# Fitting an antibody to the N-terminal domain of DsbD

A phenylalanine stood out at this site, surrounded in the starting model by side chains from both antibody chains. It belonged to the target, a *Psychrobacter* protein containing the N-terminal domain of the thiol:disulfide interchange protein DsbD. All structures and outcomes here were computed, with each design judged at its predicted interface, and none was measured.

Target sequence: MNDLFNSSSASQSKFLPVDKAFQVTSSTKATSKGTRLSITFDITPGHYVYKEQLALSFPKGINATPFTFNQAPVSIDDPTFGKVPVFTQRSVVATTMLTTNNGKGAKNAPIIIGWQGCAKAGLCYPPEKIKTKVNIAATRR

Starting antibody Fv: VH: QVQLVQSGAEVRKPGASVKVSCKASGDSFSGHLISWVRQAPGQGLEWMGGIYPISGGANYAQAFQGRVTITANESTSTAYMELSSLRSEDTAIYYCARTHPRYGSLDYWGAGTLVTVSS VL: DIQMTQSPSTLSASIGDRVTITCRASEGILFYLAWYQQKPGKAPKLLIYKADTLQSGAPSRFSGSGSGTDFTLTISSLQPDDFATYYCQQGQDFPYTFGGGTKLEIK

A model of the two together, with the target as the first chain:
Amino acid sequence: MNDLFNSSSASQSKFLPVDKAFQVTSSTKATSKGTRLSITFDITPGHYVYKEQLALSFPKGINATPFTFNQAPVSIDDPTFGKVPVFTQRSVVATTMLTTNNGKGAKNAPIIIGWQGCAKAGLCYPPEKIKTKVNIAATRR
Amino acid sequence: QVQLVQSGAEVRKPGASVKVSCKASGDSFSGHLISWVRQAPGQGLEWMGGIYPISGGANYAQAFQGRVTITANESTSTAYMELSSLRSEDTAIYYCARTHPRYGSLDYWGAGTLVTVSS
Amino acid sequence: DIQMTQSPSTLSASIGDRVTITCRASEGILFYLAWYQQKPGKAPKLLIYKADTLQSGAPSRFSGSGSGTDFTLTISSLQPDDFATYYCQQGQDFPYTFGGGTKLEIK
């Protein structure tokens, strides 16, 4: 009965909500060498994504190659960490190859994709995670 | 280097409200989240909520929703936490802390403000 | 909300011992895990952030490890100054949540 009420439903903000500042999606494609996982960032102008905050979590027995990117990062000065690499481009695709240690593949493997972005005007949004399930192709030769 | 200075101890009766302030010196709040954490006597730490002063966006733990209001004035580098409808169980030390923008860790803490609620 | 389960709740150990405190998250939090030390009458002090990174000024005998859901704080050789309560905290999702604490008592 006395559930939470929240009167702040429609606050006016000079910063976009995170889902308007960034659109982040993932896709997979089976290949003879495993499953290619692609993570696509559509980054609204005036925002950026940390390269180093992009992370995967997956079950034991699964491997992922280091991410490759279709864009080059730029360095920014982080008040706490000095220069850090970020992506400022409108569209960025990060790619990794997923395999299983035994080479037999996996169905519905739970994958967590972690990422984080900021507005250049000074707001860093909390870390985000995407929970997804992927089929990992068998690898033989 | 950053110091968070909190307002002094408060005594209140049940049903009243209390407002605690937290002022940063050194760097401003900037884009950091300012968190409020309480600790009842002999108990653990409980995150109450936080605010991004640059945007005014606030987030609250479910247990405090509807009773706590967190506000900030970016130009004075001051955050405020107001807790209403006080009960004896609200007797606690209330800390403010600056939250690291990348890791969600609370890297600088105020010394705490004791709030005592007694009839 | 992400529940943080910390163990043990109380630990007695001797100076020089290797001490291990564990923390488990109810769902994956990647590396967004912090450890705090709190002495009686004092505010908590950040020891470890990003699961394994020592905060500037913290003694090198403290280390953190883990990712995902299972995390560990280790004190390699316990010193008298280490008598305190230790908390883990996740910073992945709001609301941020703390473990229940581990009171470390020196024998």

The prefixes H: and L: mark the antibody's heavy and light chains, and residues without a prefix belong to the target. Numbering is sequential along each chain. Each round was compared with the parent sequence, meaning the best design up to that point.

The phenylalanine, Phe81, initially touched H:His100, H:Arg102 and H:Tyr103 of CDR-H3, along with the framework residue L:Tyr49. CDR-H2 lay over Phe15, Leu123 and Pro126, while the light-chain loops spanned Gln53, Ile112 and Lys129.

## Around Gln53 and Phe15

Round 1 introduced L:Y32Q, and predicted binding deteriorated sharply relative to the parent sequence. In CDR-L1, L:Tyr32 had hydrogen-bonded to Gln53 and rested against Pro127. The variant could not be placed reliably on the target. Glutamine can form hydrogen bonds, but it probably lacked the reach and flat surface to serve both partners.

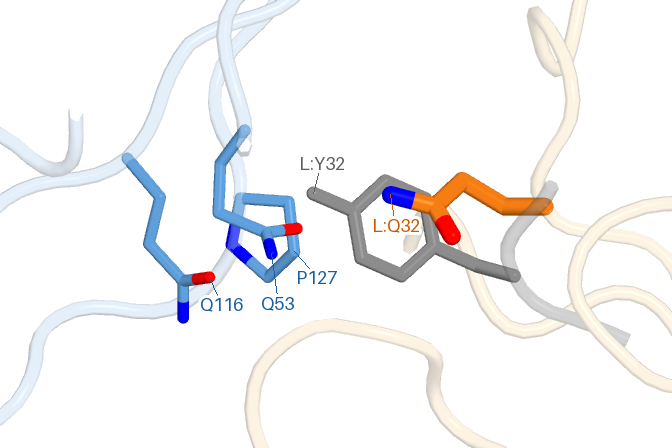
L:Y32Q near Gln53, Gln116 and Pro127, with the old side chain in gray, the new one in orange and the target's residues in blue. In every panel, a dashed line is a polar contact in that particular model; the text goes by what most predictions agree on, which may be fewer bonds.

In round 2, H:S55A pushed predicted binding downward. This CDR-H2 position touched Phe15 as either serine or alanine, so the contacts did not explain the loss. The hydroxyl may have helped to shape or hydrate the loop.

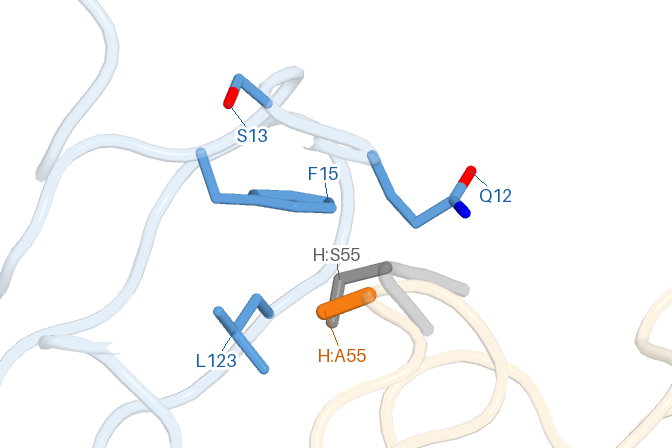
H:S55A with the target's Gln12, Ser13, Phe15 and Leu123.

For H:G57T, in round 3, the computed binding was essentially unaltered. Neither glycine nor threonine at this CDR-H2 position made lasting contact with the target, which probably explained the tolerance. The change was not kept.

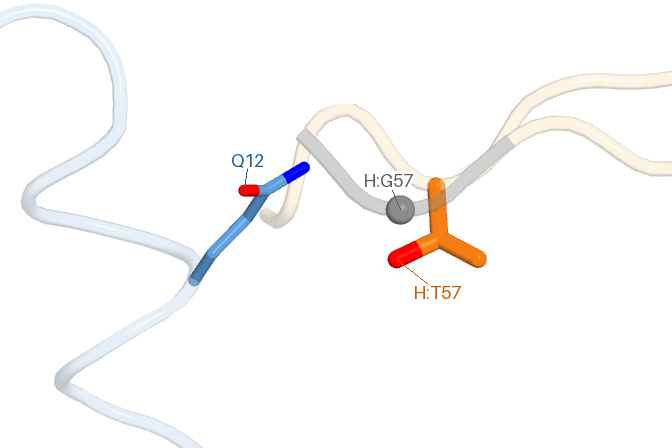
H:G57T with the target's Gln12.

## The light chain near Pro127 and Lys129

Round 4's change, L:G91D, was predicted to be highly unfavorable for binding. L:Gly91 in CDR-L3 had only grazed Pro127, and the aspartate variant had no dependable bound arrangement. So slight a contact explained little, though a charged side chain may have crowded the neighboring loops or strained a backbone suited to glycine.

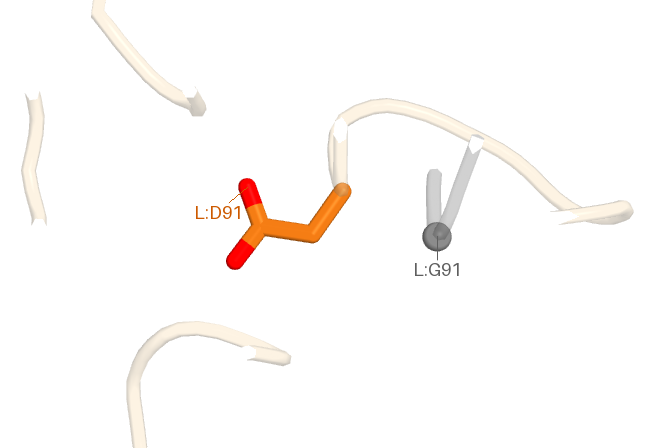
L:G91D, with no target residue close enough to be drawn.

With L:L30K in round 5, modelled binding fell far below that of the parent sequence. L:Leu30 in CDR-L1 had leaned on Ile112, and with lysine the antibody's position became uncertain. A positive charge was plausibly a poor match for a nonpolar patch bordered by the target's own Lys129.

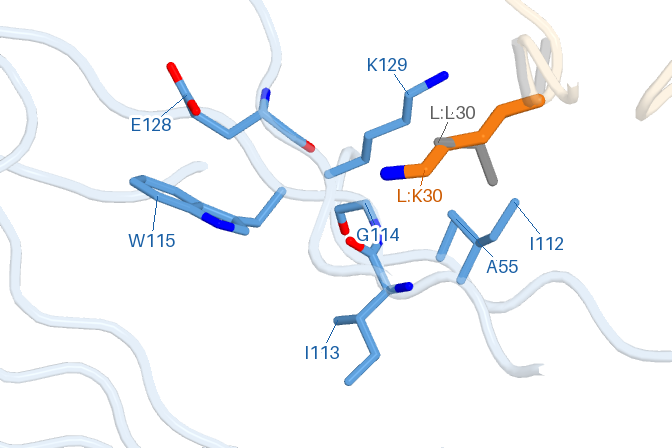
L:L30K laid onto the parent's pose, with Ala55, Ile112, Gly114 and Lys129 among the target residues drawn.

Round 6 combined L:E27V/L:G28S, which drove predicted binding steeply down. In CDR-L1, L:Glu27 had formed salt bridges with Lys129 and Lys131, and L:Gly28 had made a backbone hydrogen bond to Lys129. No trustworthy complex emerged for the variant. Valine removed the complementary charge and serine may have altered the backbone, but their effects could not be separated.

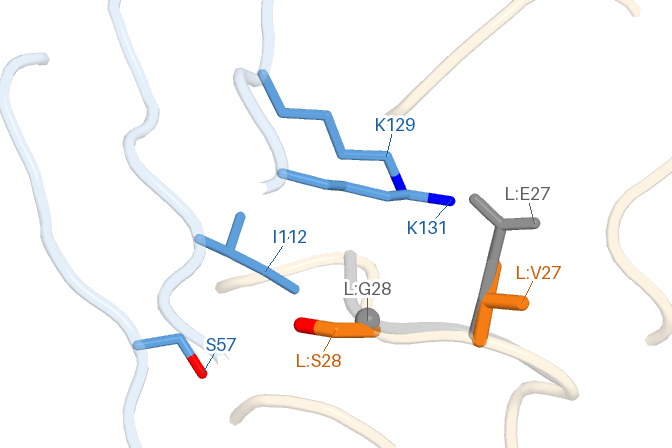
L:E27V/L:G28S laid onto the parent's pose, beside the target's Ser57, Ile112, Lys129 and Lys131.

## Phe15, Phe81 and the Pro126 surface

The calculation for H:S55V, in round 7, gave much weaker binding. Where serine had touched Phe15, valine left the binding mode unresolved. Like alanine, it lacked the hydroxyl, and it added branched bulk as well. The results together suggested that this position suited a small polar residue, despite its aromatic neighbor.

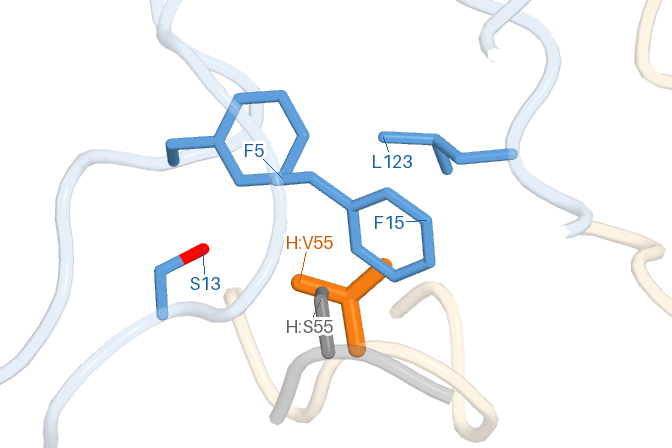
H:S55V with the target's Phe5, Ser13, Phe15 and Leu123.

In round 8, H:Y103N/L:F94I was strongly unfavorable for predicted binding. H:Tyr103 had lain against Phe81, which asparagine hardly reached. In CDR-L3, L:Phe94 had covered Pro126, whereas isoleucine met Leu4 instead.

The antibody shifted on the target. H:Leu33 and H:Tyr52 picked up Phe5, and H:Tyr52 gained a hydrogen bond to the backbone of Cys124, but H:Arg102 lost its salt bridge with Glu52. The new contacts evidently did not compensate for those given up, although neither change could be blamed individually.

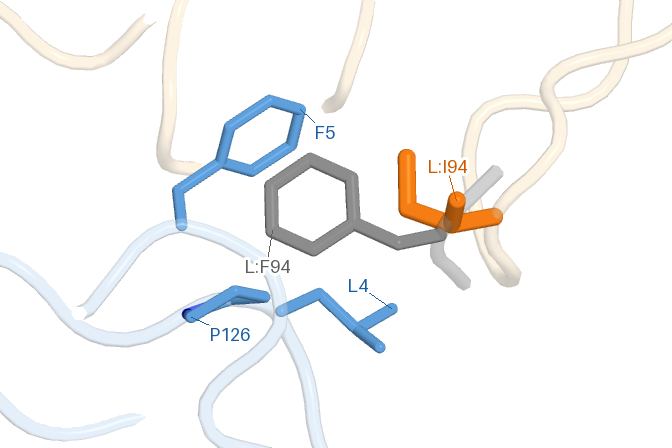
The L:F94I change with the target's Leu4, Phe5 and Pro126.

Round 9 tested H:Y52F, and expected binding worsened greatly. H:Tyr52 in CDR-H2 had sat against Leu123 and Pro126, yet phenylalanine, with the same ring, yielded no reliable placement. The parent sequence showed no hydrogen bond from this tyrosine to the target, so its contacts left the apparent need for the hydroxyl unexplained.

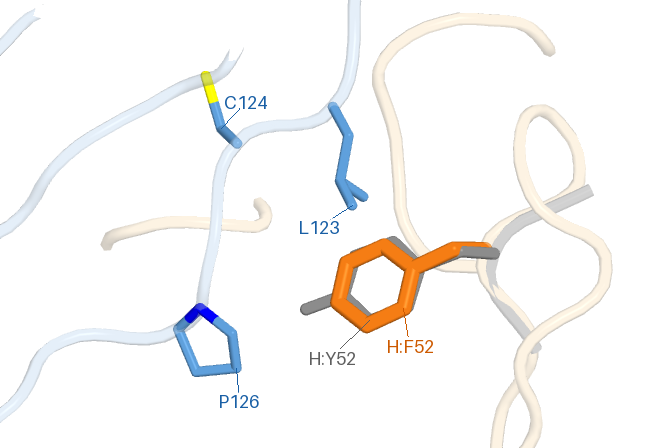
H:Y52F laid onto the parent's pose, near the target's Leu123, Cys124 and Pro126.

## The CDR-L1 rings at Gln53

L:F31T, in round 10, sent modelled binding sharply downward. L:Phe31 had spread across Gln53 and Ala55, and the threonine variant could not be positioned with confidence. A short, polar side chain was probably unable to cover the same surface.

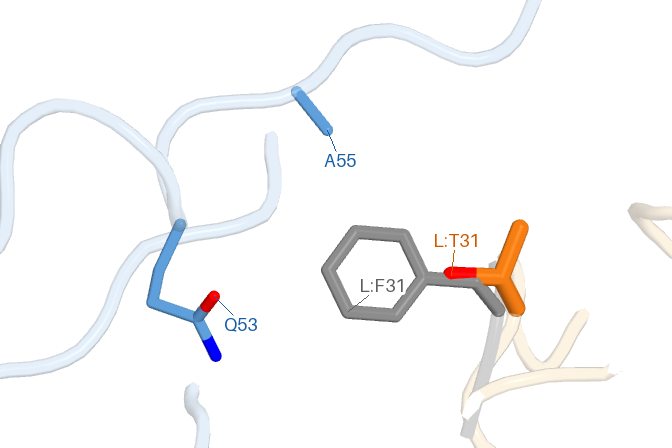
L:F31T laid onto the parent's pose, next to the target's Gln53 and Ala55.

Round 11 made the change L:Y32F, for which the computed binding was far weaker. Phenylalanine retained the ring that had met Pro127 but lacked the hydroxyl for bonding to Gln53, and the complex was again poorly defined. Since neither glutamine nor phenylalanine could stand in, the position seemed to need both features of tyrosine.

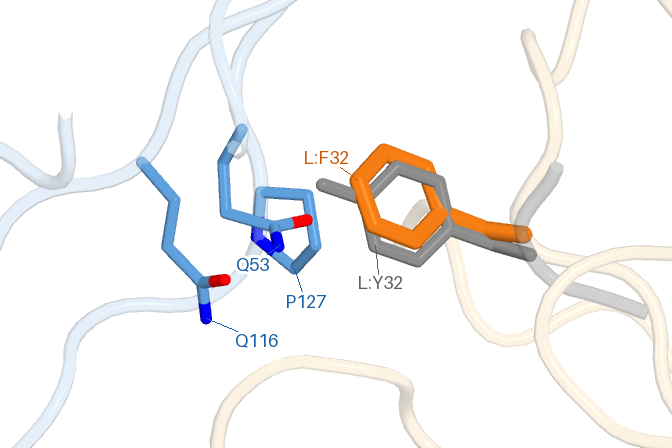
L:Y32F with the target's Gln53, Gln116 and Pro127.

## The central loops and their neighbors

In round 12, H:G57T/L:Q92M was predicted to be highly favorable for binding. H:Thr57 still made no sustained target contact. In CDR-L3, however, L:Gln92 had touched only Lys129, whereas methionine lay along Pro127, Glu128 and Lys129. Elsewhere, H:Arg102 lost contact with Phe81, and L:Leu30 with Ile112.

Because H:G57T alone had been neutral, methionine was the likely source of the gain, though cooperation between the changes was not excluded. Its flexible, nonpolar side chain could plausibly fit against the proline ring and the hydrocarbon portions of the charged residues. Both changes entered the parent sequence.

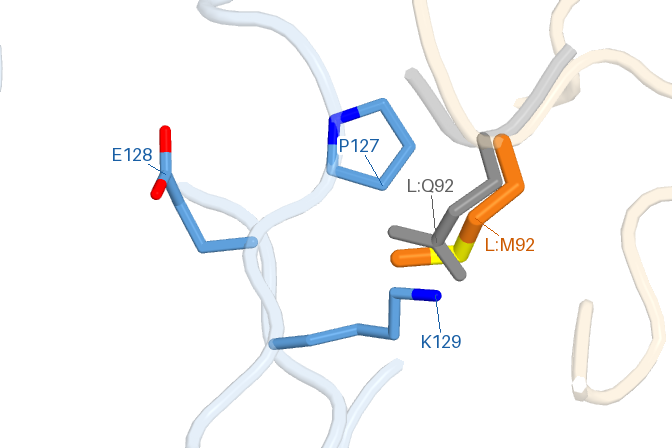
The L:Q92M change with the target's Pro127, Glu128 and Lys129.

With H:T99V in round 13, predicted binding stayed about level with the new parent sequence. Threonine and valine are similar in shape, and neither engaged the target consistently from this CDR-H3 position. Threonine was retained.

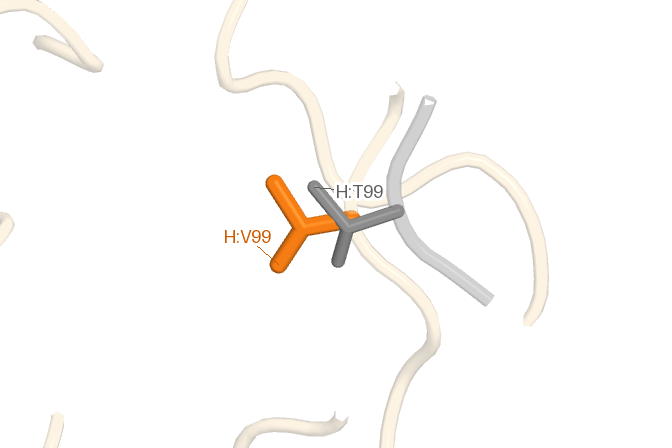
H:T99V, with no target residue near enough to be shown.

Round 14 paired H:Y52R/L:F31G and lowered predicted binding substantially. Arginine kept the tyrosine's contact with Pro126 but not that with Leu123, while glycine gave up the phenylalanine's hold on Gln53 and Ala55. H:Arg102 regained Phe81 and L:Leu30 regained Ile112, but H:His100 lost Thr80 and L:Tyr49 lost Phe81. The result agreed with the earlier sensitivity of both aromatic positions, without showing which mattered more here. The parent sequence stood.

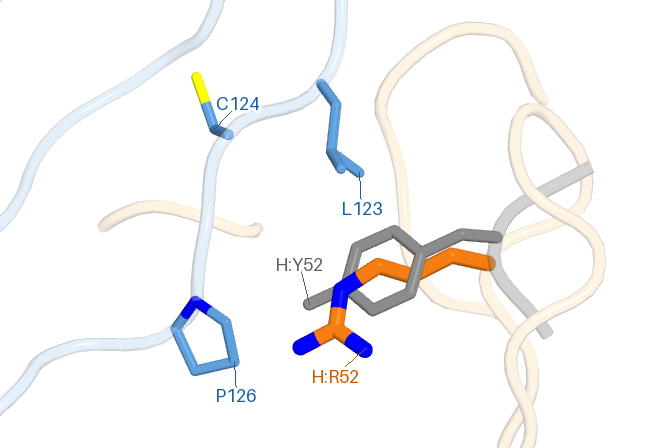
The H:Y52R change with the target's Leu123, Cys124 and Pro126.

## The strands bearing Ala55 and Ile112

For L:L30F, in round 15, the computed binding was tighter. In the parent sequence, L:Leu30 by now touched only the target's Ser57. Phenylalanine extended over Ala55, Leu56, Ser57, Ile112, Gly114 and Lys129. H:Arg102 recovered Phe81 and gained a backbone hydrogen bond to Gln116, although it lost a hydrogen bond to Gln53, and the salt bridge between L:Asp93 and Lys129 disappeared.

The small side chain of Ala55 and the absence of one at Gly114 probably left room for a broad ring. A preference for nonpolar bulk would also fit the earlier result with lysine. The change was kept.

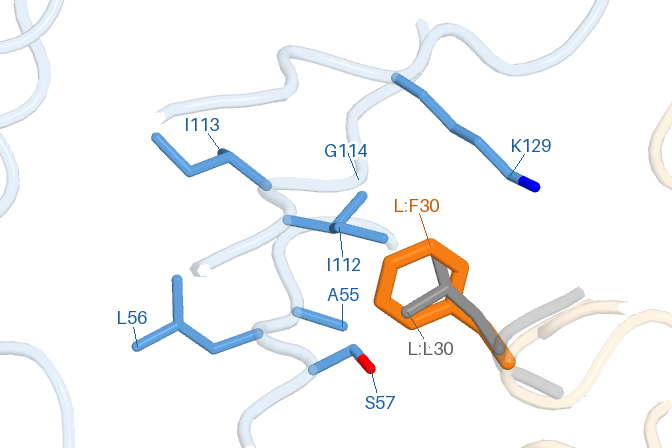
L:L30F with the target's Ala55, Leu56, Ser57, Ile112, Ile113, Gly114 and Lys129.

## The interface as a whole

The best design overall carried H:G57T/L:L30F/L:Q92M. Its interface was modelled with confidence, and its predicted binding was far better than that of the starting antibody.

Final sequence: VH: QVQLVQSGAEVRKPGASVKVSCKASGDSFSGHLISWVRQAPGQGLEWMGGIYPISGTANYAQAFQGRVTITANESTSTAYMELSSLRSEDTAIYYCARTHPRYGSLDYWGAGTLVTVSS VL: DIQMTQSPSTLSASIGDRVTITCRASEGIFFYLAWYQQKPGKAPKLLIYKADTLQSGAPSRFSGSGSGTDFTLTISSLQPDDFATYYCQQGMDFPYTFGGGTKLEIK

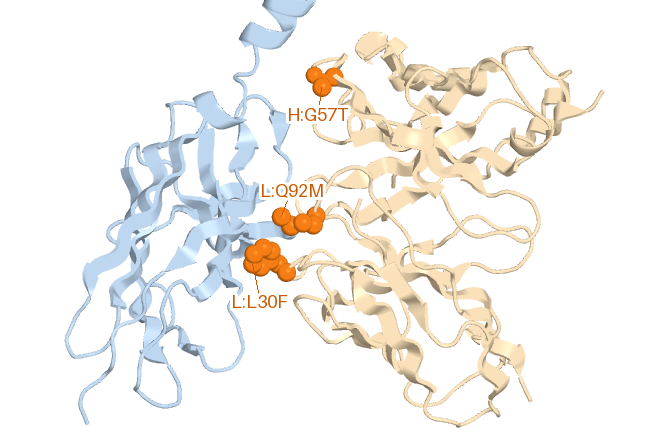
The whole final complex, with the target in pale blue, the antibody in pale orange and the side chains that differ from the start as orange spheres.

The predictions favored added nonpolar coverage from the light chain: an aromatic ring at L:30 across the Ala55 and Ile112 strands, and methionine at L:92 along Pro127 and Lys129. They also favored keeping L:Phe31 and L:Tyr32 at Gln53, H:Tyr52 at Leu123, and the small, polar H:Ser55 at Phe15. H:57 and H:99 tolerated the changes tried, with no evident benefit.

The final model also retained L:Glu27 and L:Gly28 at Lys129, H:Tyr103 at Phe81, and L:Phe94 at Pro126, though these were only tested in pairs. H:Arg102, which bridged to Glu52 and touched Tyr50, Phe81 and Val84, looked central but was never varied.

The models argued against lysine at L:30, aspartate in place of L:Gly91, a smaller side chain at L:31, and removing the hydroxyl from L:Tyr32, H:Tyr52 or H:Ser55. In these predictions, the target favored a binder that kept its existing rings and hydroxyls while covering more of the exposed strand surface around Ile112 and Lys129.